The target was an antitoxin Xre/MbcA/ParS-like toxin-binding domain-containing protein from Marinobacter, possibly shown here as only one domain of the full protein. Antitoxins of this kind neutralize a partner toxin made by the same bacterium.

Target sequence: MSQAKRWVTGVTDVNEEEVVAELREQVYREVVALWEGDKANADRWLSSPIRALGDRTPISMMETKPELQKIRSLIDKWQRGAVS

The site combined greasy and charged surfaces. On the target's helices lay L34, W35, N41, R44, W45, K77, W78 and Q79, and its loops supplied E36, G37, D38, P49, I50, R51, G81 and A82. A binder therefore faced three tryptophans, an acidic patch at E36 and D38, and basic residues at R44 and R51.

The binder was a 70-residue minibinder, and the first parent had this sequence: SINYAAEILKLYRKYFKKAKKEGSKRKIKEIREALRKYLFPIVSGEKLTEKDQKKLFLKFKKAVKKIAAQ

Folding the sequences together gives this model.
Amino acid sequence: MSQAKRWVTGVTDVNEEEVVAELREQVYREVVALWEGDKANADRWLSSPIRALGDRTPISMMETKPELQKIRSLIDKWQRGAVS
Amino acid sequence: SINYAAEILKLYRKYFKKAKKEGSKRKIKEIREALRKYLFPIVSGEKLTEKDQKKLFLKFKKAVKKIAAQ
């Protein structure tokens, strides 16, 4: 088991940054999957104000884990029934 | 209530796969444009009633059937 600990000195822990970065990539892929692989439509949605997100753009909400998880939950709501 | 976004995506997958098997770049492009036109309002959070969403679904269905018939 890894014992690697990183000191938090007023900045984000490296493991936390890695987790957020991986989550960001996963959520982007999930947005692309919403549009069935059409990156142009995915990017358009990411850049558009979304009422379910308080009229913020999804791209402005991809910086923190709670924000990313909120986008994921929204997408999952729309994709239920389309995938199975 | 009916998940019209999911229903549009189900039809999109069906017709996109068909157009891809045919090798028709034109049909692929038109089906993607139809998806943008009719799915985007539902997933952008516009103030849409369930009736409005059904209308978008029916318009999408008509559009992809017309494209496939070309």

Two binder helices and the loop after the second did most of the work. On helix 1, A5 packed against the target's W78, L9 against L34 and A82, and R13 formed a salt bridge with E36. On helix 2, R32 formed a salt bridge with D38, L35 and L39 lay against W35, F40 reached W35, R44, W45 and S48, and V43 contacted all three tryptophans. In the loop, S44 and G45 hydrogen-bonded to R51. Every structure and every outcome described here was computed; none was measured.

The first variant carried I42F, near the end of the binder's helix 2. It scored below the parent, which was kept. I42 had only just come within reach of the target's W78, and no reliable placement was predicted for F42. The contacts say little about why; the larger ring may simply have been hard to fit there.

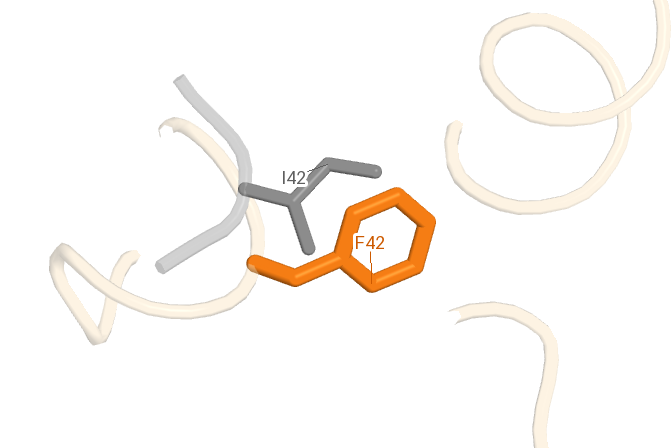
I42F, with the old side chain in gray and the new one in orange; no target residue, which would be blue, is close enough to be drawn. Only one of the repeated predictions is pictured each time, with dashes for its possible hydrogen bonds; some don't hold up in repeat predictions, and the text doesn't count them.

Next came L9W, in the middle of helix 1. The mutation was predicted to impair binding, and the parent stayed in place. L9 had packed against the target's L34 and A82, a greasy pocket edge that suits an aliphatic side chain. W9 is also hydrophobic, but the model could not settle on a dependable pose for it, perhaps because the side chain was too bulky for the space.

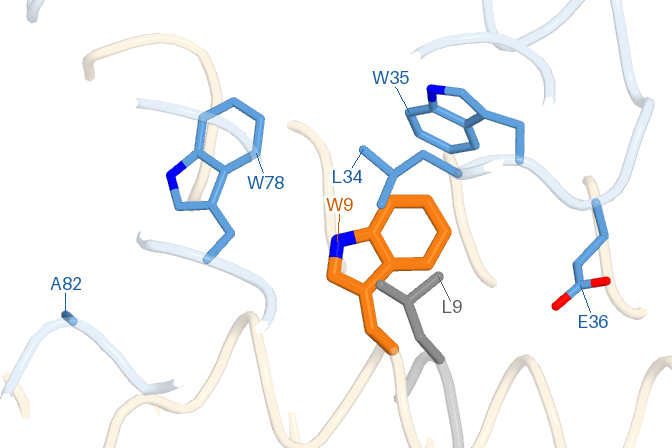
L9W on binder helix 1, with target residues L34, W35, E36, W78 and A82.

L39S changed a helix 2 residue facing the target's W35. This variant ranked lower than the parent and was set aside. L39 had given the tryptophan a hydrophobic partner, whereas S39 is small and polar, and its predicted position could not be trusted. Losing greasy surface beside an aromatic ring is the likely cost.

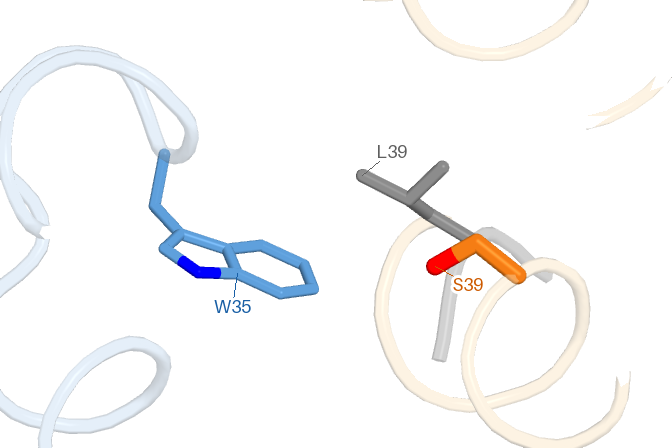
L39S on binder helix 2, with target residue W35.

With N3R, the mutation fell in the loop ahead of helix 1. The predicted effect was negative, so the parent did not change. The side chain of N3 had hydrogen-bonded to the backbone of the target's K77. R3 had no well-defined placement, and bringing a positive charge near a lysine may have been unfavorable.

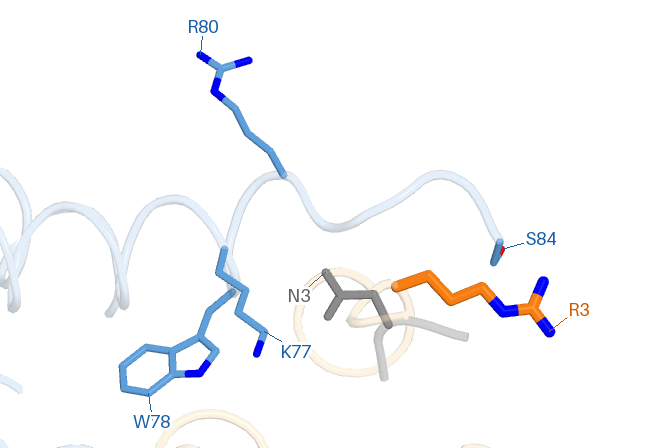
N3R in the binder's first loop, with target residues K77, W78, R80 and S84.

L35E put an acid on helix 2, again opposite the target's W35. It was predicted to be damaging, and the parent was retained. L35 had packed on the tryptophan; E35 gave no convincing pose. A charged side chain is a poor replacement for a greasy one against an aromatic surface, which probably explains the drop.

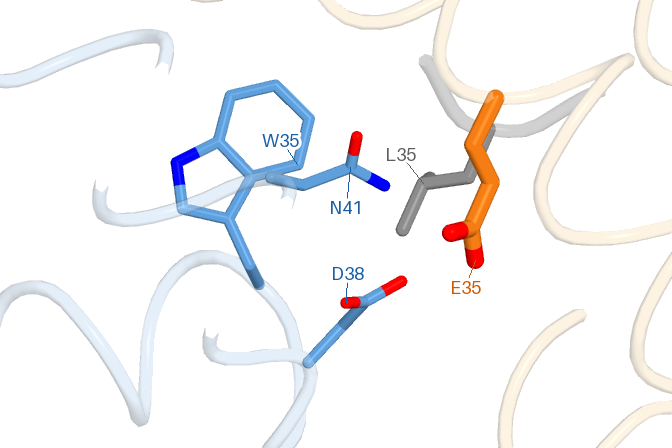
L35E laid onto the earlier design's pose, with target residues W35, D38 and N41.

R32H altered the helix 2 residue that met the target's acidic patch. The variant scored below the parent and went no further. R32 had packed on D38 and formed a salt bridge with it, while its backbone hydrogen-bonded to N41. H32 could not be placed with confidence. Histidine is mostly neutral near physiological pH, so a weaker attraction to D38 is a reasonable inference.

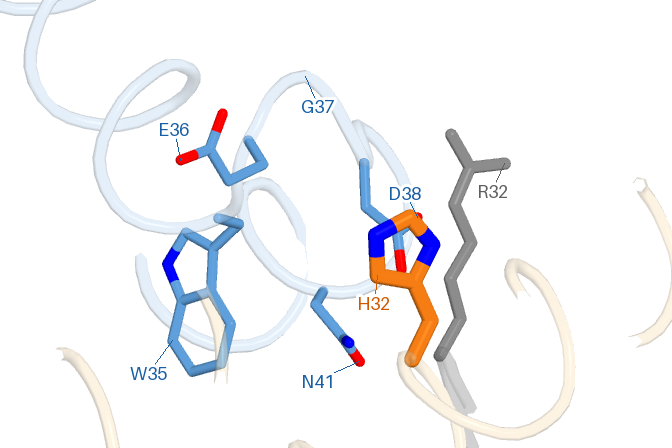
R32H on binder helix 2, with target residues W35, E36, G37, D38 and N41.

L35I returned to the position opposite W35, this time swapping one aliphatic side chain for another. It ranked higher than the parent and became the new parent. I35 packed on W35 just as L35 had, so its own contact does not account for the gain. Elsewhere, the binder's L9 now reached W78, and Y12 both packed on W35 and hydrogen-bonded through its side chain to that residue's backbone. Those additions may be where the predicted benefit came from.

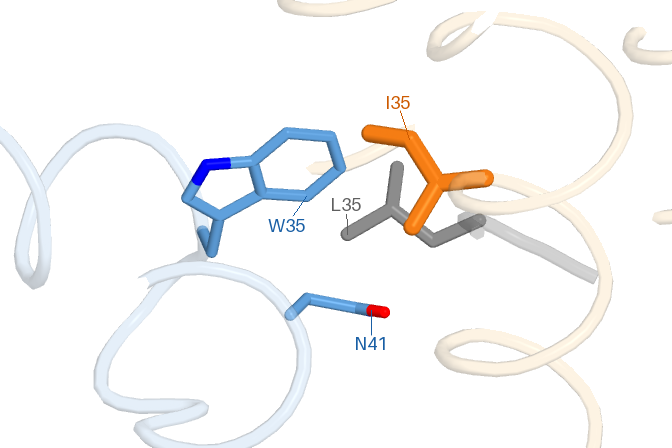
L35I on binder helix 2, with target residues W35 and N41.

V43F enlarged a residue at the end of helix 2. Against the new parent it was predicted to impair binding, and it was not carried forward. V43 had packed on the target's W45 and W78, with its backbone hydrogen-bonded to W45. F43 touched more of the target, namely W35, W45, I50 and W78, and its backbone paired with that of R51. Yet A5 lost W78, L9 exchanged L34 for W35, and K10 lost A82. The larger side chain may have disturbed helix 1, a reminder that more contacts at one position need not mean a better interface.

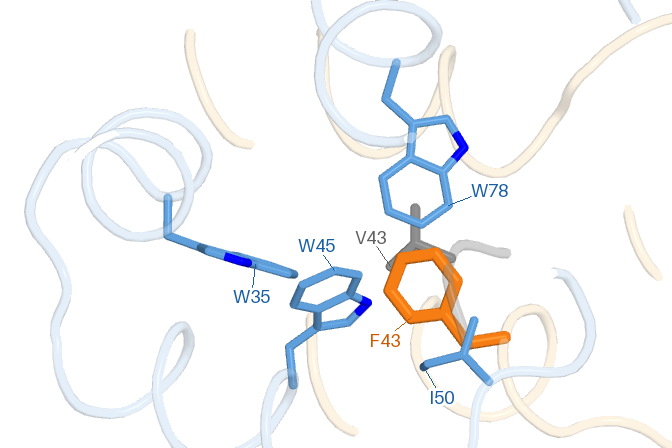
V43F at the end of binder helix 2, with target residues W35, W45, I50 and W78.

R36I removed a positive charge from helix 2. The variant scored far below the parent, which remained. On paper the change had some appeal, since R36 sat close to the target's R44, a like charge. I36 still packed on N41 and R44, so the loss did not come from missing contacts at this position. However, the backbone hydrogen bonds from R32 to N41 and from V43 to W45 both disappeared, which may account for part of the fall.

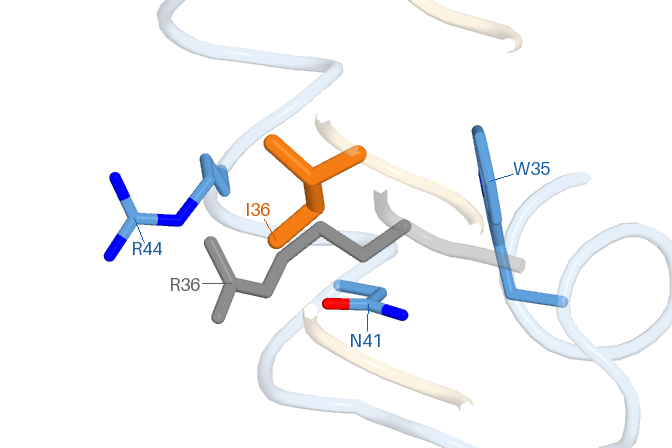
R36I on binder helix 2, with target residues W35, N41 and R44.

K10R exchanged one basic residue for another on helix 1. It was predicted to be tolerated, ranking about level with the parent, and was not adopted. K10 had packed on the target's A82, while R10 made only marginal contact with it. The charge was unchanged and the contact was minor to begin with, which fits the flat result.

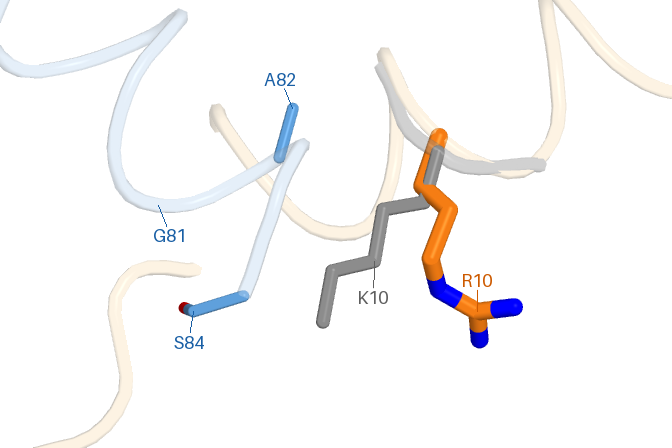
K10R on binder helix 1, with target residues G81, A82 and S84.

L9F placed a smaller aromatic at the position where tryptophan had been tried. The mutation was predicted to be strongly advantageous, and the variant became the parent. L9 had by then been packing on L34 and W78; F9 kept both and added W35. In addition, A6 now packed on W78 and F40 on N41. A flat aromatic ring among two tryptophans and a leucine is well matched in character, and phenylalanine seems to have offered that without tryptophan's bulk.

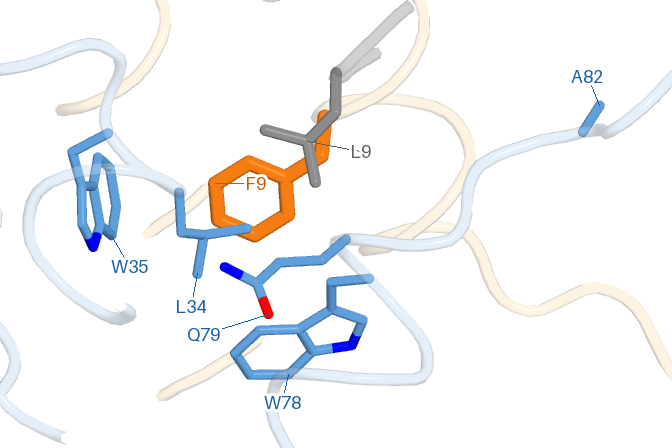
L9F on binder helix 1, with target residues L34, W35, W78, Q79 and A82.

R32K kept the positive charge facing the target's D38 but changed its carrier. The outcome was neutral: the variant scored much like the parent, which was kept. R32 had both packed on D38 and formed a salt bridge with it. K32 still packed there and kept the backbone hydrogen bond to N41, though the salt bridge was no longer seen. R13 also gained packing on E36. Retaining a positive charge beside the acid probably helped make the swap harmless.

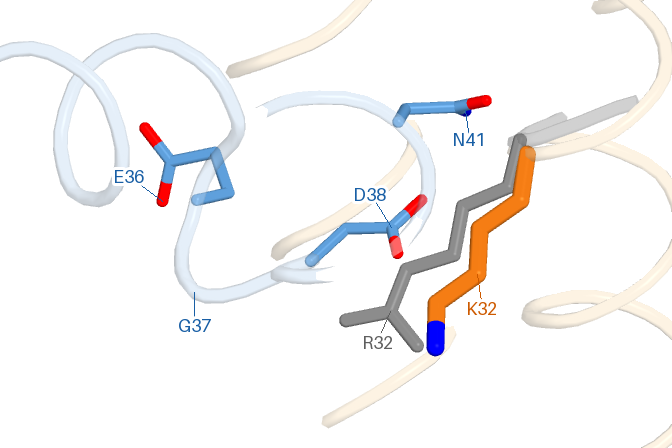
R32K on binder helix 2, with target residues E36, G37, D38 and N41.

F9M tested a flexible, non-aromatic side chain in place of the phenylalanine. It ranked far lower than the parent and was dropped. M9 held on to the target's L34 and W78 but lost W35. Around it, F40 no longer packed on N41, V43 no longer packed on W45, and S44 lost its backbone pairing with R51, although R13 gained E36 and G45 gained a backbone hydrogen bond to R51. The missing aromatic ring is the simplest explanation.

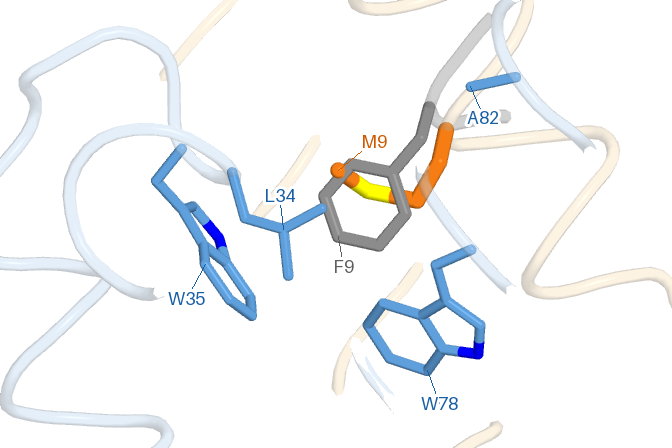
F9M on binder helix 1, with target residues L34, W35, W78 and A82.

F40K replaced a large hydrophobic residue on helix 2 with a charged one. The predicted effect was positive, and this variant became the parent. That is surprising from the contacts alone: F40 had packed on W35, N41, R44 and W45, while K40 held no steady contact with the target. The changes lay further along the chain. V43 lost W45 but paired its backbone with that of R51, the side chain of S44 hydrogen-bonded to the backbone of P49, and the backbone of G45 bonded to R51. Two earlier backbone pairings, S44 with R51 and G45 with P49, were given up. This rearranged loop may have made up for the lost packing, but the contacts do not prove it.

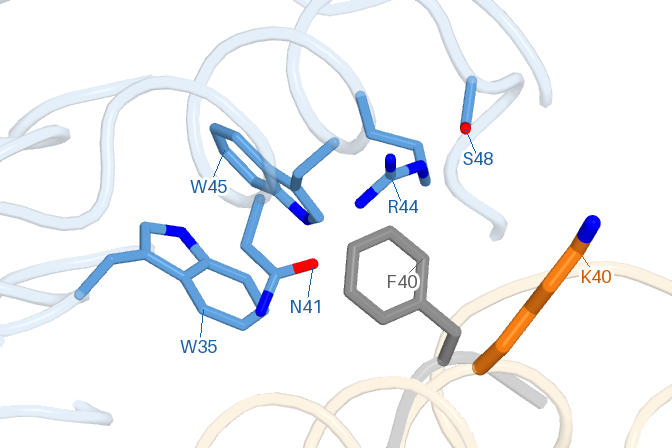
F40K on binder helix 2, with target residues W35, N41, R44, W45 and S48.

E46W put a large aromatic in the loop after helix 2. It was predicted to be strongly damaging, and the parent stood. E46 had been only at the fringe of the target's R51, and W46 actually gained a backbone hydrogen bond to that residue, so the contacts do not explain the size of the loss. One possibility is that giving up a negative charge near an arginine was unhelpful.

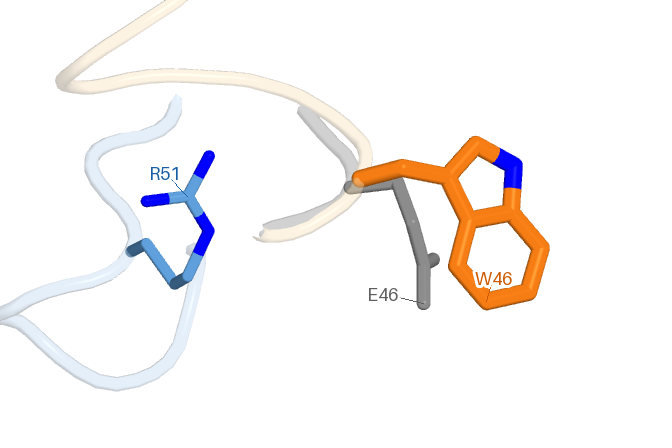
E46W in the binder loop after helix 2, with target residue R51.

A6L enlarged a small residue on helix 1. The variant scored far below the parent and was rejected. A6 had packed on the target's W78, and no believable pose emerged for L6. Alanine's small size probably let the helix sit close to the tryptophan, leaving little room for a longer side chain.

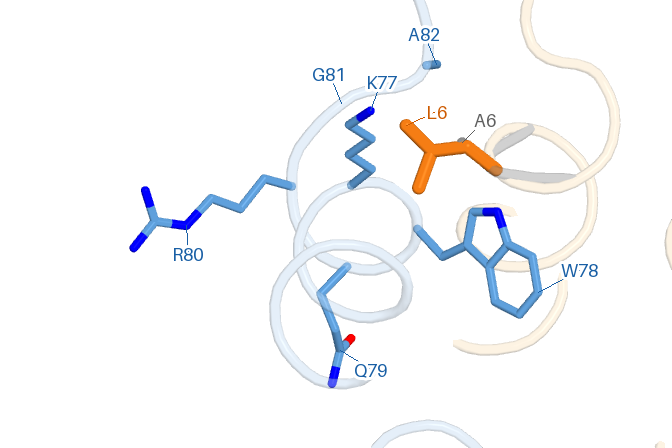
A6L laid onto the earlier design's pose, with target residues K77, W78, Q79, R80, G81 and A82.

The best design overall was therefore the parent carrying L35I, L9F and F40K, and it ranked far above the starting design: SINYAAEIFKLYRKYFKKAKKEGSKRKIKEIREAIRKYLKPIVSGEKLTEKDQKKLFLKFKKAVKKIAAQ

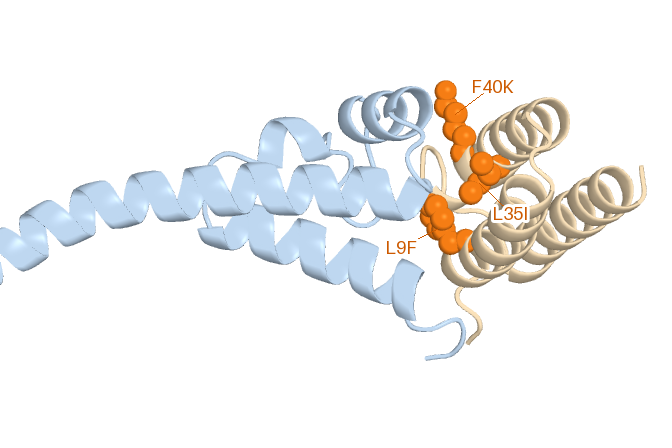
The whole final complex, with the target in pale blue, the binder in pale orange and the side chains that differ from the start as orange spheres.

In its confidently predicted interface, F9 packed on L34, W35 and W78, with A5 and A6 also against W78. Y12 and I35 met W35, as did L39, while R32 kept its salt bridge to D38. Beyond them, the backbones of P41, I42, V43 and G45 all hydrogen-bonded to R51.

Taken together, the predictions favor a binder that gives this target a greasy, well-sized face along W35 and W78. Position 9 carries much of that face and is best served by phenylalanine: leucine ranked well below it, methionine fell far behind, and tryptophan did worse than leucine. Position 35 wants an aliphatic side chain, with isoleucine ahead of leucine and glutamate to be avoided. Position 39 should stay hydrophobic, since serine did worse there, and position 6 should stay small.

Around that core, charge matters. Position 32 needs a positive side chain facing D38; arginine and lysine looked equivalent, while histidine did not hold up. Arginine is worth keeping at position 36 despite its closeness to R44. Position 40 does not need to be greasy, as lysine ranked above phenylalanine, though the reason remains uncertain. Position 10 tolerates either lysine or arginine.

At the end of helix 2 and in the loop beyond, backbone contacts with R51 recur, and the predictions advise against added bulk: phenylalanine at 42 or 43 and tryptophan at 46 all ranked lower. Asparagine is also the better choice at position 3, where arginine lost ground. The broader lesson is to match size as well as character, because a larger side chain can gain contacts of its own and still leave the predicted interface worse.